Researcher: The target is a TetR/AcrR family transcriptional regulator C-terminal domain-containing protein from Vibrio.

Target sequence: MALIYNPSISVEQQLADYLLQKLDFLYHDFGMPLAKMVIGEFIRAPELSEKYLHQLQNHDDKLEQWFADAIEDRKLKMQDPAQMSSMLMCLLNGNFMWPQLVANQEIPSRERRKQIIADIVQLFLDGYRCH

Starting minibinder: SRYLEFLGFKNEDEFYEFFKGSRRLRQQFFDHVEKIGRKNPDNPDGRELVAKARKLREKLERGEVTSKDVIEVLLLAIRVADELKQ

Here is the predicted structure of the unmutated complex.
């Protein structure tokens, strides 16, 4: 999925659109089952956990670069882009991946996803936005 | 591919080595892929998915598989799943 910083669009809109697209891939009929298969093997095969730990660490290079660009454009505070990416992905996965993966919760409607993503983005930006 | 990036794999070869190293993962993958293909038996892509998945499973047992073979089945499964939602 492409994420290229655009100074002409609000940081809110750019992040919300990106997160919604990531959920479209996660909730694809094959996406969530594949995530279950992969994460399940990490749990059952501890020797693999060190080799593939990055899958569990919420890594997203595109989001890291987007944060770096937004910081350079002075829209966000000077902070570590990798940590910002990790924190945002934690919020996303805590709401949309872990409950479905381990507690078998239903996938929320696309409209409900938009509502929760808006809340996540506002919470995140209240902490990182330049004033 | 986008699904591999979402799962955090650096490239197709990293996914392939993980895939090759787990019998349980392979069994679950093939079971799910064939299920997707059988959900729309009148769709040529669905029939192709089932056929390719079965051939890939046989090739894995003979050690004749590349990461490209696995990724092609994955991408076709994604396409068939998208067509079922429409």
């Amino acid at each position: 999925m492409a994420l290229i910083y655009n100074p002409s669009i609000s940081v809110e809109q750019q992040l919300a659109d990106y997160l919604l697209q990531k959920l479209d891939f996660l909730y694809h009929d094959f996406g969530m089952p594949l995530a279950k298969m992969v994460i399940g093997e990490f749990i059952r095969a501890p020797e693999l956990s060190e080799k593939y730990l990055h899958q569990l660490q919420n890594h997203d290079d595109k989001l890291e670069q987007w944060f770096a660009d937004a910081i350079e454009d002075r829209k966000l505070k000077m902070q570590d882009p990798a940590q910002m990416s990790s924190m945002l992905m934690c919020l996303l996965n805590g709401n949309f991946m872990w409950p479905q993966l381990v507690a078998n919760q239903e996938i929320p409607s696309r409209e409900r996803r938009k509502q929760i993503i808006a809340d996540i983005v506002q919470l995140f930006l209240d902490g990182y936005r330049c004033h | 591919s986008r699904y591999l990036e979402f799962l955090g794999f650096k490239n197709e070869d990293e996914f392939y080595e993980f895939f090759k190293g787990s019998r349980r993962l392979r069994q679950q993958f093939f079971d799910h892929v064939e299920k997707i293909g059988r959900k729309n038996p009148d769709n040529p892509d669905g029939r192709e998915l089932v056929a390719k998945a079965r051939k890939l499973r046989e090739k894995l047992e003979r050690g004749e598989v590349t990461s490209k073979d696995v990724i092609e089945v994955l991408l076709l499964a994604i396409r068939v799943a998208d067509e079922l939602k429409q």

Modeller: Every structure and binding outcome here is a prediction from a modelled interface, and none is measured.

Researcher: Would the binder mutations F29->Y, A81->V and D82->T strengthen its grip on the target?

Modeller: No, they weaken the predicted grip, and the starting design remains the incumbent. Originally, binder F29 rests against target F30, A81 grazes target H28 and D29, and D82 hydrogen-bonds to target H28. The variant cannot be placed reliably, so its contacts cannot tell us which mutation hurts.

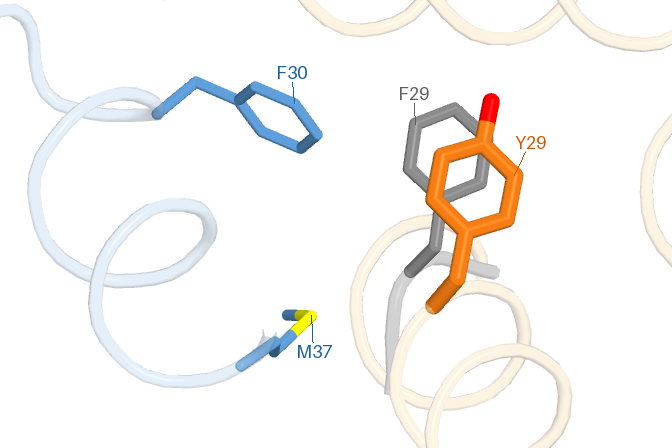
F29->Y is shown near target F30 and M37, with the old side chain gray, the new one orange and the target's residues blue. Each close-up shows one of several predicted models, with close polar atoms joined by dashes; the description keeps to bonds found in a majority of the models.

Researcher: Does A81->Y alone show enhanced affinity over the incumbent?

Modeller: No, predicted affinity is diminished. The alanine, in binder helix 5, only just reaches target H28 and D29. A tyrosine ring may be too bulky there, though no dependable pose emerges to confirm it.

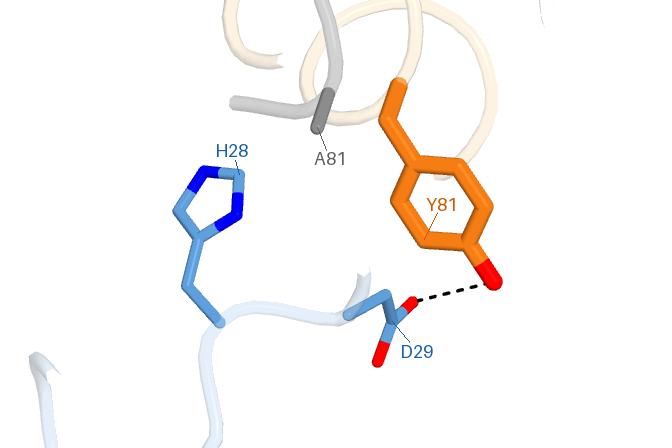
A81->Y is shown beside target H28 and D29.

Researcher: Is Y3->I with I78->E predicted to be an improvement?

Modeller: Yes, an improvement, and both are carried forward. In binder helix 1, isoleucine gives up the tyrosine's hydrogen bond to target H28, keeps target F25 and G31, and reaches L34. Binder position 78 shifts from target H28 to F30. An aliphatic side chain may suit the nonpolar surface around target L34, but this round cannot separate the mutations.

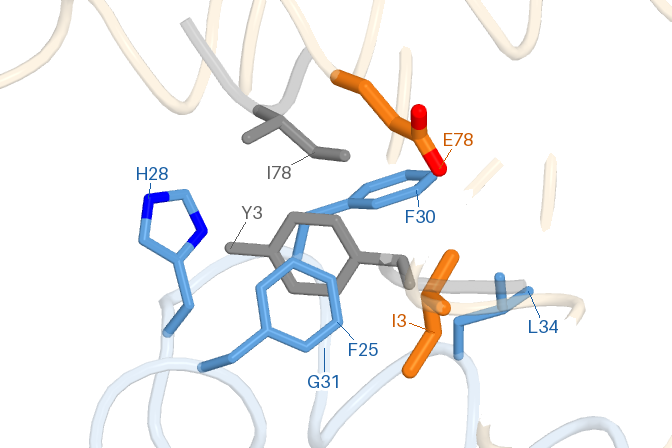
Y3->I and I78->E are shown with target F25, H28, F30, G31 and L34.

Researcher: Does R2->N leave binding intact?

Modeller: Yes, and it improves predicted binding, so it joins the incumbent. Either residue in this binder loop lies against target F25. The gains are elsewhere: binder I3 meets target L26, binder E5 regains a salt bridge with target K62, and binder A81 settles against target D29. The shorter, neutral side chain may let its neighbours seat better.

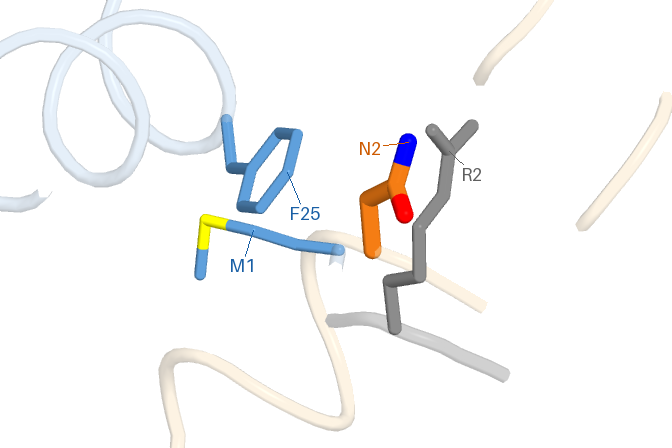
R2->N is shown near target M1 and F25.

Researcher: Would I3->L with F18->M strengthen the grip?

Modeller: No, modelled binding stays roughly where it was, and neither is kept. Leucine covers the same target residues as isoleucine: L26, F30, G31 and L34. In binder helix 2, methionine retains target V38, F42 and Y52 but loses E41 and L48. Both sites appear to accept another hydrophobic side chain.

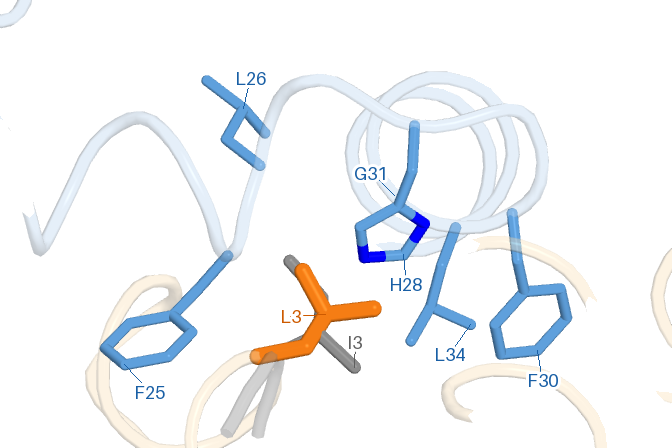
I3->L is shown among target F25, L26, H28, F30, G31 and L34.

Researcher: Does the L7->V variant show enhanced affinity?

Modeller: No, computed affinity is diminished. From binder helix 1, leucine spans target L34, A35 and V38, whereas valine reaches only A35. Valine is still hydrophobic, but is probably too short to fill this patch.

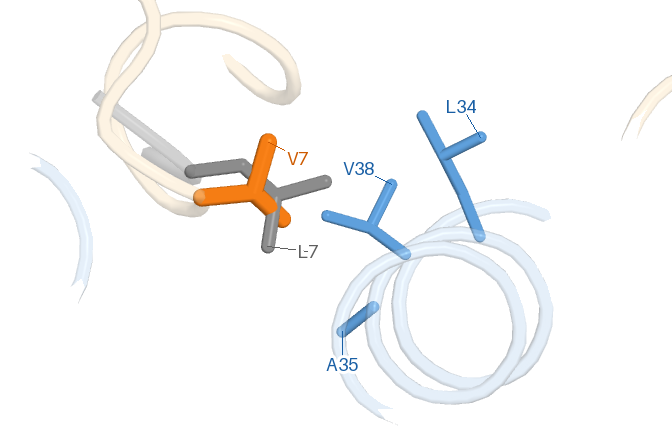
L7->V is shown against target L34, A35 and V38.

Researcher: Is L7->A predicted to improve on the incumbent?

Modeller: No, it is a large step backward, and no trustworthy bound arrangement emerges. A methyl group presumably cannot replace leucine's coverage of target L34, A35 and V38. Together with valine, this suggests that the penalty grows as the side chain shrinks.

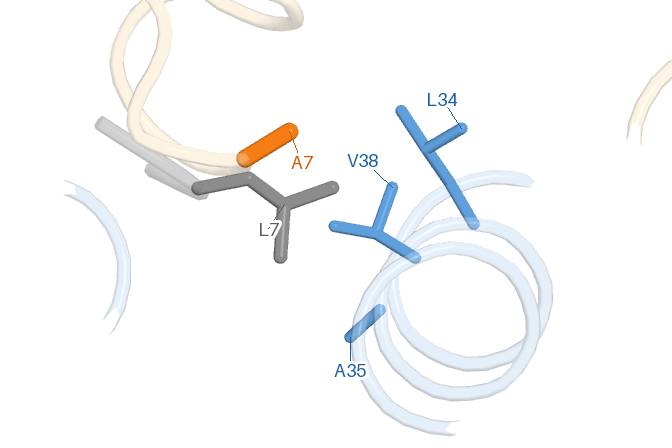
L7->A is shown against target L34, A35 and V38.

Researcher: Does F18->L with I71->M leave binding intact?

Modeller: Yes, and predicted binding improves, making this the incumbent. Binder L18 keeps target V38, F42 and Y52, including a backbone hydrogen bond to Y52, so an aromatic ring seems unnecessary. Position 71, in binder helix 5, has no persistent target contact before or after. Elsewhere, binder E5 meets target M1, and binder K85 hydrogen-bonds to the backbone of target D24. Neither mutation can take sole credit.

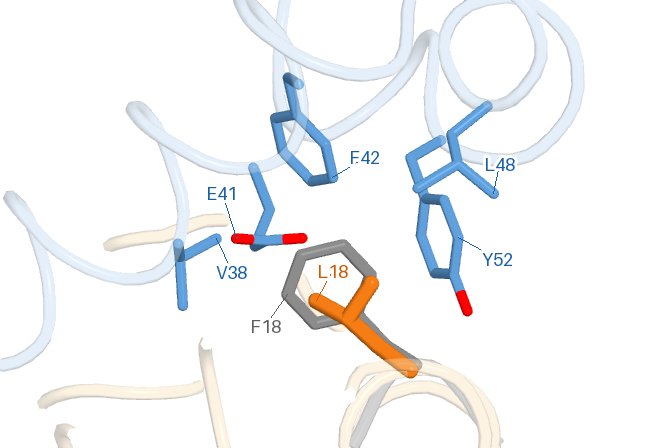
F18->L is shown with target V38, E41, F42, L48 and Y52.

Researcher: Would I3->F strengthen the grip?

Modeller: No, it greatly weakens the predicted grip. The ring keeps target F30 and G31 but trades L26 and L34 for F25 and H28. Binder A81 also loses target D29 and F30. I infer that the ring fits poorly where isoleucine sits between the target leucines, and a new hydrogen bond from binder D82 to target H28 does not compensate.

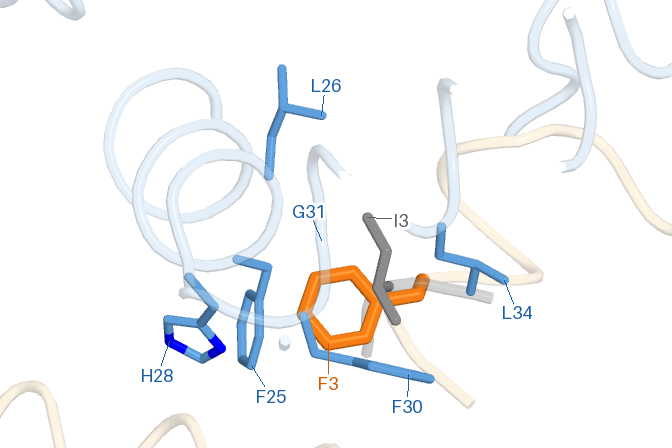
I3->F is shown among target F25, L26, H28, F30, G31 and L34.

Researcher: Does G8->Q with R24->Y show enhanced affinity?

Modeller: No, expected affinity is sharply diminished. The binder's loop glycine makes a backbone hydrogen bond to target Q55; glutamine instead lies against Q55 and bonds to the backbone of target H59. In binder helix 3, tyrosine touches target E41 and R44 but forfeits arginine's salt bridge to E41. Losing either that charge pair or glycine's backbone freedom could be responsible.

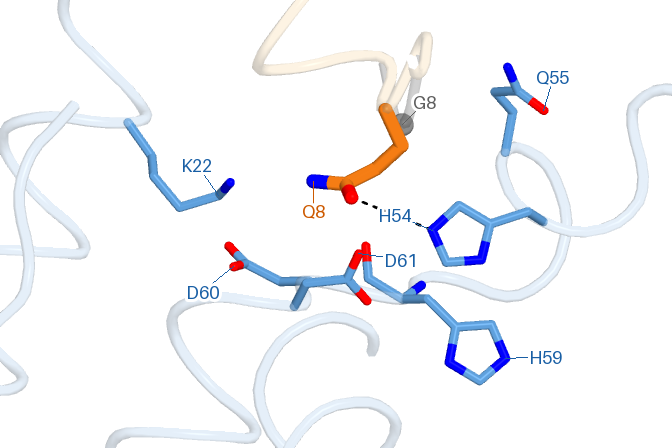
G8->Q is shown with target residues including H54, Q55 and H59.

Researcher: Is F6->E with L25->E predicted to be an improvement?

Modeller: No, a large step backward. In the incumbent, binder F6 leans on target K22 and L26, and binder L25 on target M37 and E41. The variant has no reliable placement. Burying charges in place of hydrophobic groups is probably costly, and binder E25 might also repel target E41.

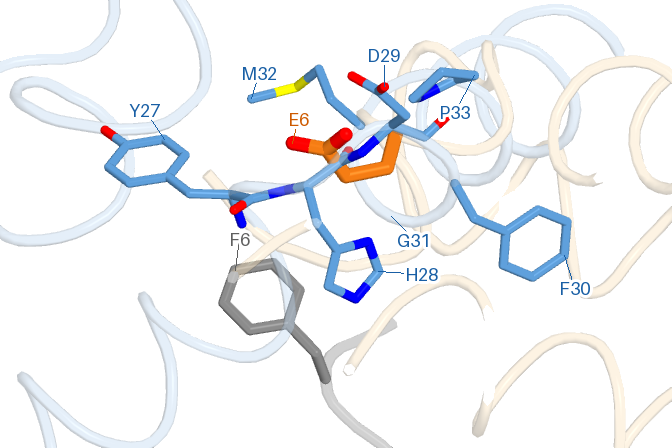
F6->E is shown with the variant laid onto the earlier design's pose, near target Y27 through P33.

Researcher: Does E5->R with I36->L leave binding intact?

Modeller: Yes, predicted binding is essentially untouched, and the incumbent stays. Arginine in binder helix 1 replaces the salt bridge to target K62 with neighbouring positive charges. Leucine in helix 3 keeps target F30 and adds D29. Either the salt bridge matters little or the two effects offset each other.

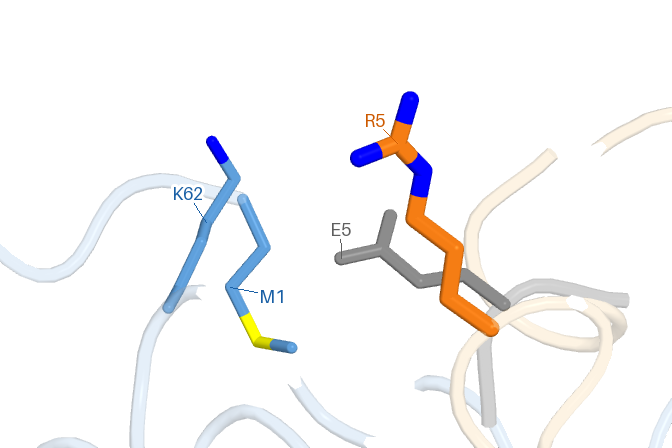
E5->R is shown near target M1 and K62.

Researcher: Would I3->Y with K85->R strengthen the grip?

Modeller: No, the modelled grip is far weaker. Tyrosine hydrogen-bonds to target H28 but abandons L26 and L34, as phenylalanine does. Near the binder's C terminus, arginine stays against target H28 but lacks lysine's bond to the target D24 backbone. The resemblance to I3->F makes the ring a suspect, although either mutation may contribute.

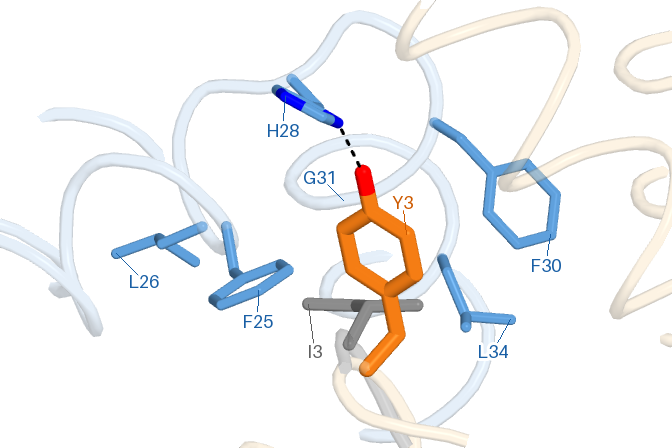
I3->Y is shown among target F25, L26, H28, F30, G31 and L34.

Researcher: Do L4->Y, G8->A and I36->F together enhance affinity?

Modeller: No, predicted affinity is greatly diminished. Binder L4 skims target L34, while tyrosine finds no lasting contact. Binder A8 touches target Q55 without glycine's hydrogen bond, and binder F36 keeps target F30 and adds D29. Binder I3 also slips off target L26 and G31. Replacing the glycine again accompanies a large loss, but is not isolated as the cause.

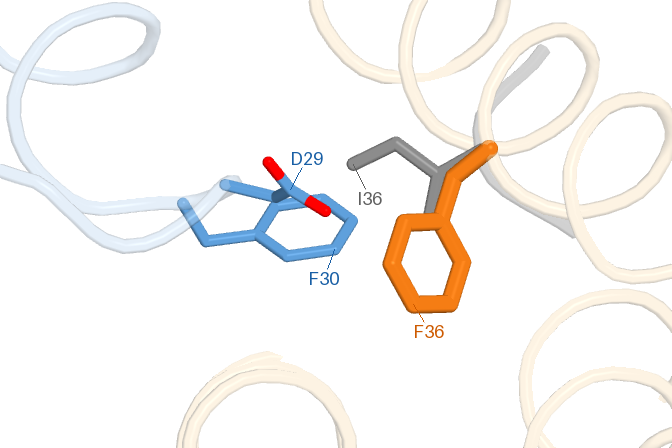
I36->F is shown beside target D29 and F30.

Researcher: Is the combination of F9->T, R24->M and K85->L predicted to improve on the incumbent?

Modeller: No, it is a long step backward. Binder F9 reaches from its loop to target V38, Y52 and Q55, and threonine holds none of them. Methionine cannot form the salt bridge to target E41, and leucine keeps target H28 but drops the bond to D24. Packing and polar contacts disappear together, so their shares are unclear.

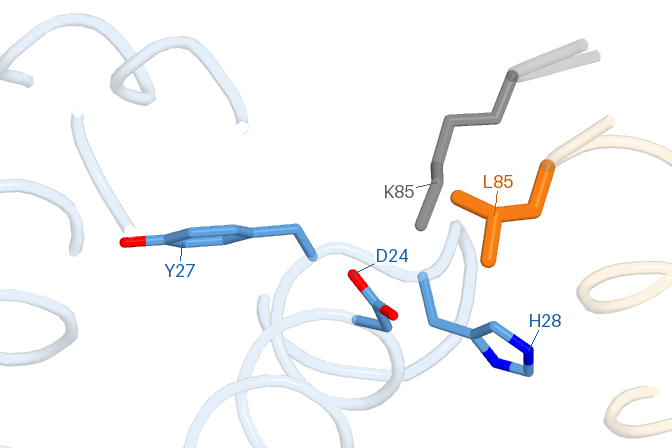
K85->L is shown with target D24, Y27 and H28.

Researcher: Does K10->H with F15->L leave binding intact?

Modeller: No, it severely impairs computed binding. Binder K10, in a loop, touches target H54, and binder F15, in helix 2, touches target L34. Neither replacement maintains a target contact, and binder I3 loses target L26 and G31. The pair may help position helix 1 as well as making contacts of their own.

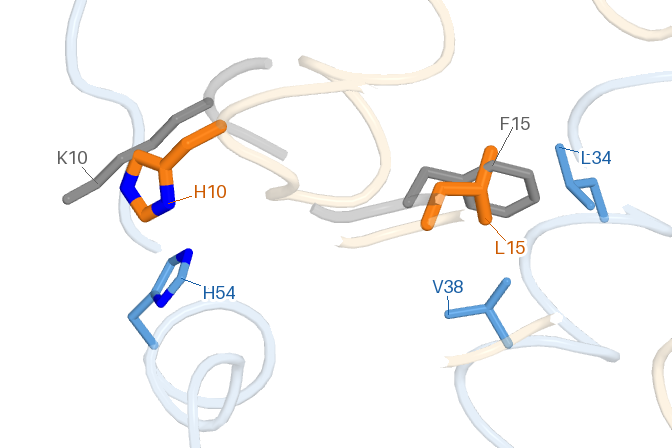
K10->H and F15->L are shown with target L34, V38 and H54.

Researcher: Would E5->D, L74->V and D82->M strengthen the grip?

Modeller: Yes, they strengthen predicted binding, and all are kept. Binder D82 has no stable target contact in the incumbent, whereas methionine lies against target F25 and H28. Binder V74 retains target F30, and the shorter D5 gives up the salt bridge to target K62. Elsewhere, binder S1 hydrogen-bonds to the backbone of target M1, and binder E17 pairs with target K51. Flexible, nonpolar methionine plausibly suits those rings, but its effect is not separated from the others.

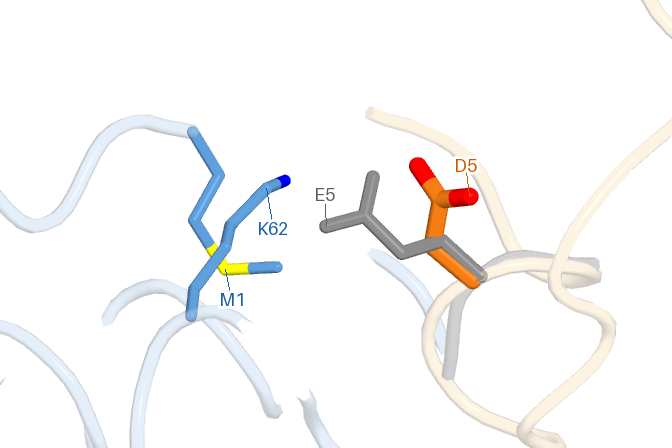
E5->D is shown near target M1 and K62.

Researcher: Which design comes out best overall?

Modeller: The one carrying R2->N, Y3->I, E5->D, F18->L, I71->M, L74->V, I78->E and D82->M. It is predicted to bind far better than the start, with a confidently modelled interface.

Final sequence: SNILDFLGFKNEDEFYELFKGSRRLRQQFFDHVEKIGRKNPDNPDGRELVAKARKLREKLERGEVTSKDVMEVVLLAERVAMELKQ

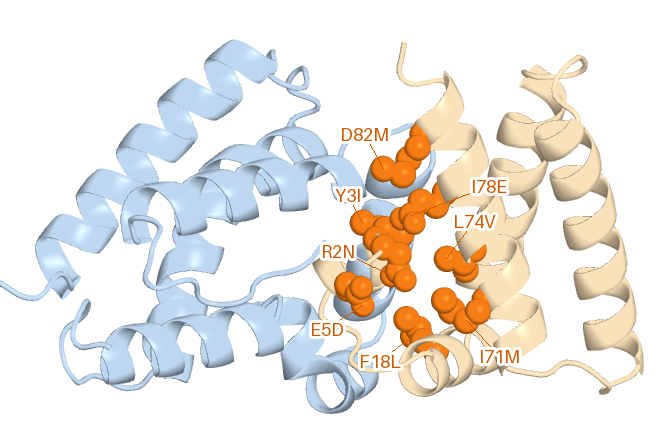
The whole final complex is shown with the target pale blue, the binder pale orange and the side chains that differ from the start as orange spheres.

Researcher: What does this target want from a binder?

Modeller: The predictions favor hydrophobic side chains of the appropriate shape. The clearest evidence is in binder helix 1: an aliphatic residue at position 3, isoleucine or apparently leucine, reaching target L26 and L34, and leucine at position 7 against target A35 and V38. Binder F6, F9, F15 and L18 extend that surface. Binder F29, H32, V33, I36, V74, A77 and A81 surround target F30, while binder M82 covers target F25 and H28.

Around this core, the favored design keeps binder G8 bonded to target Q55, binder R24 paired with target E41, and binder K85 paired with target D24, though the evidence for these comes from combined mutations. The salt bridge to target K62 appears dispensable.

The predictions argue against aromatic rings at binder position 3, shorter side chains at 7 and a bulky ring at 81. With less certainty about the individual mutations, they also disfavor acidic residues at 6 and 25, replacing G8, and trimming the rings at 9 and 15.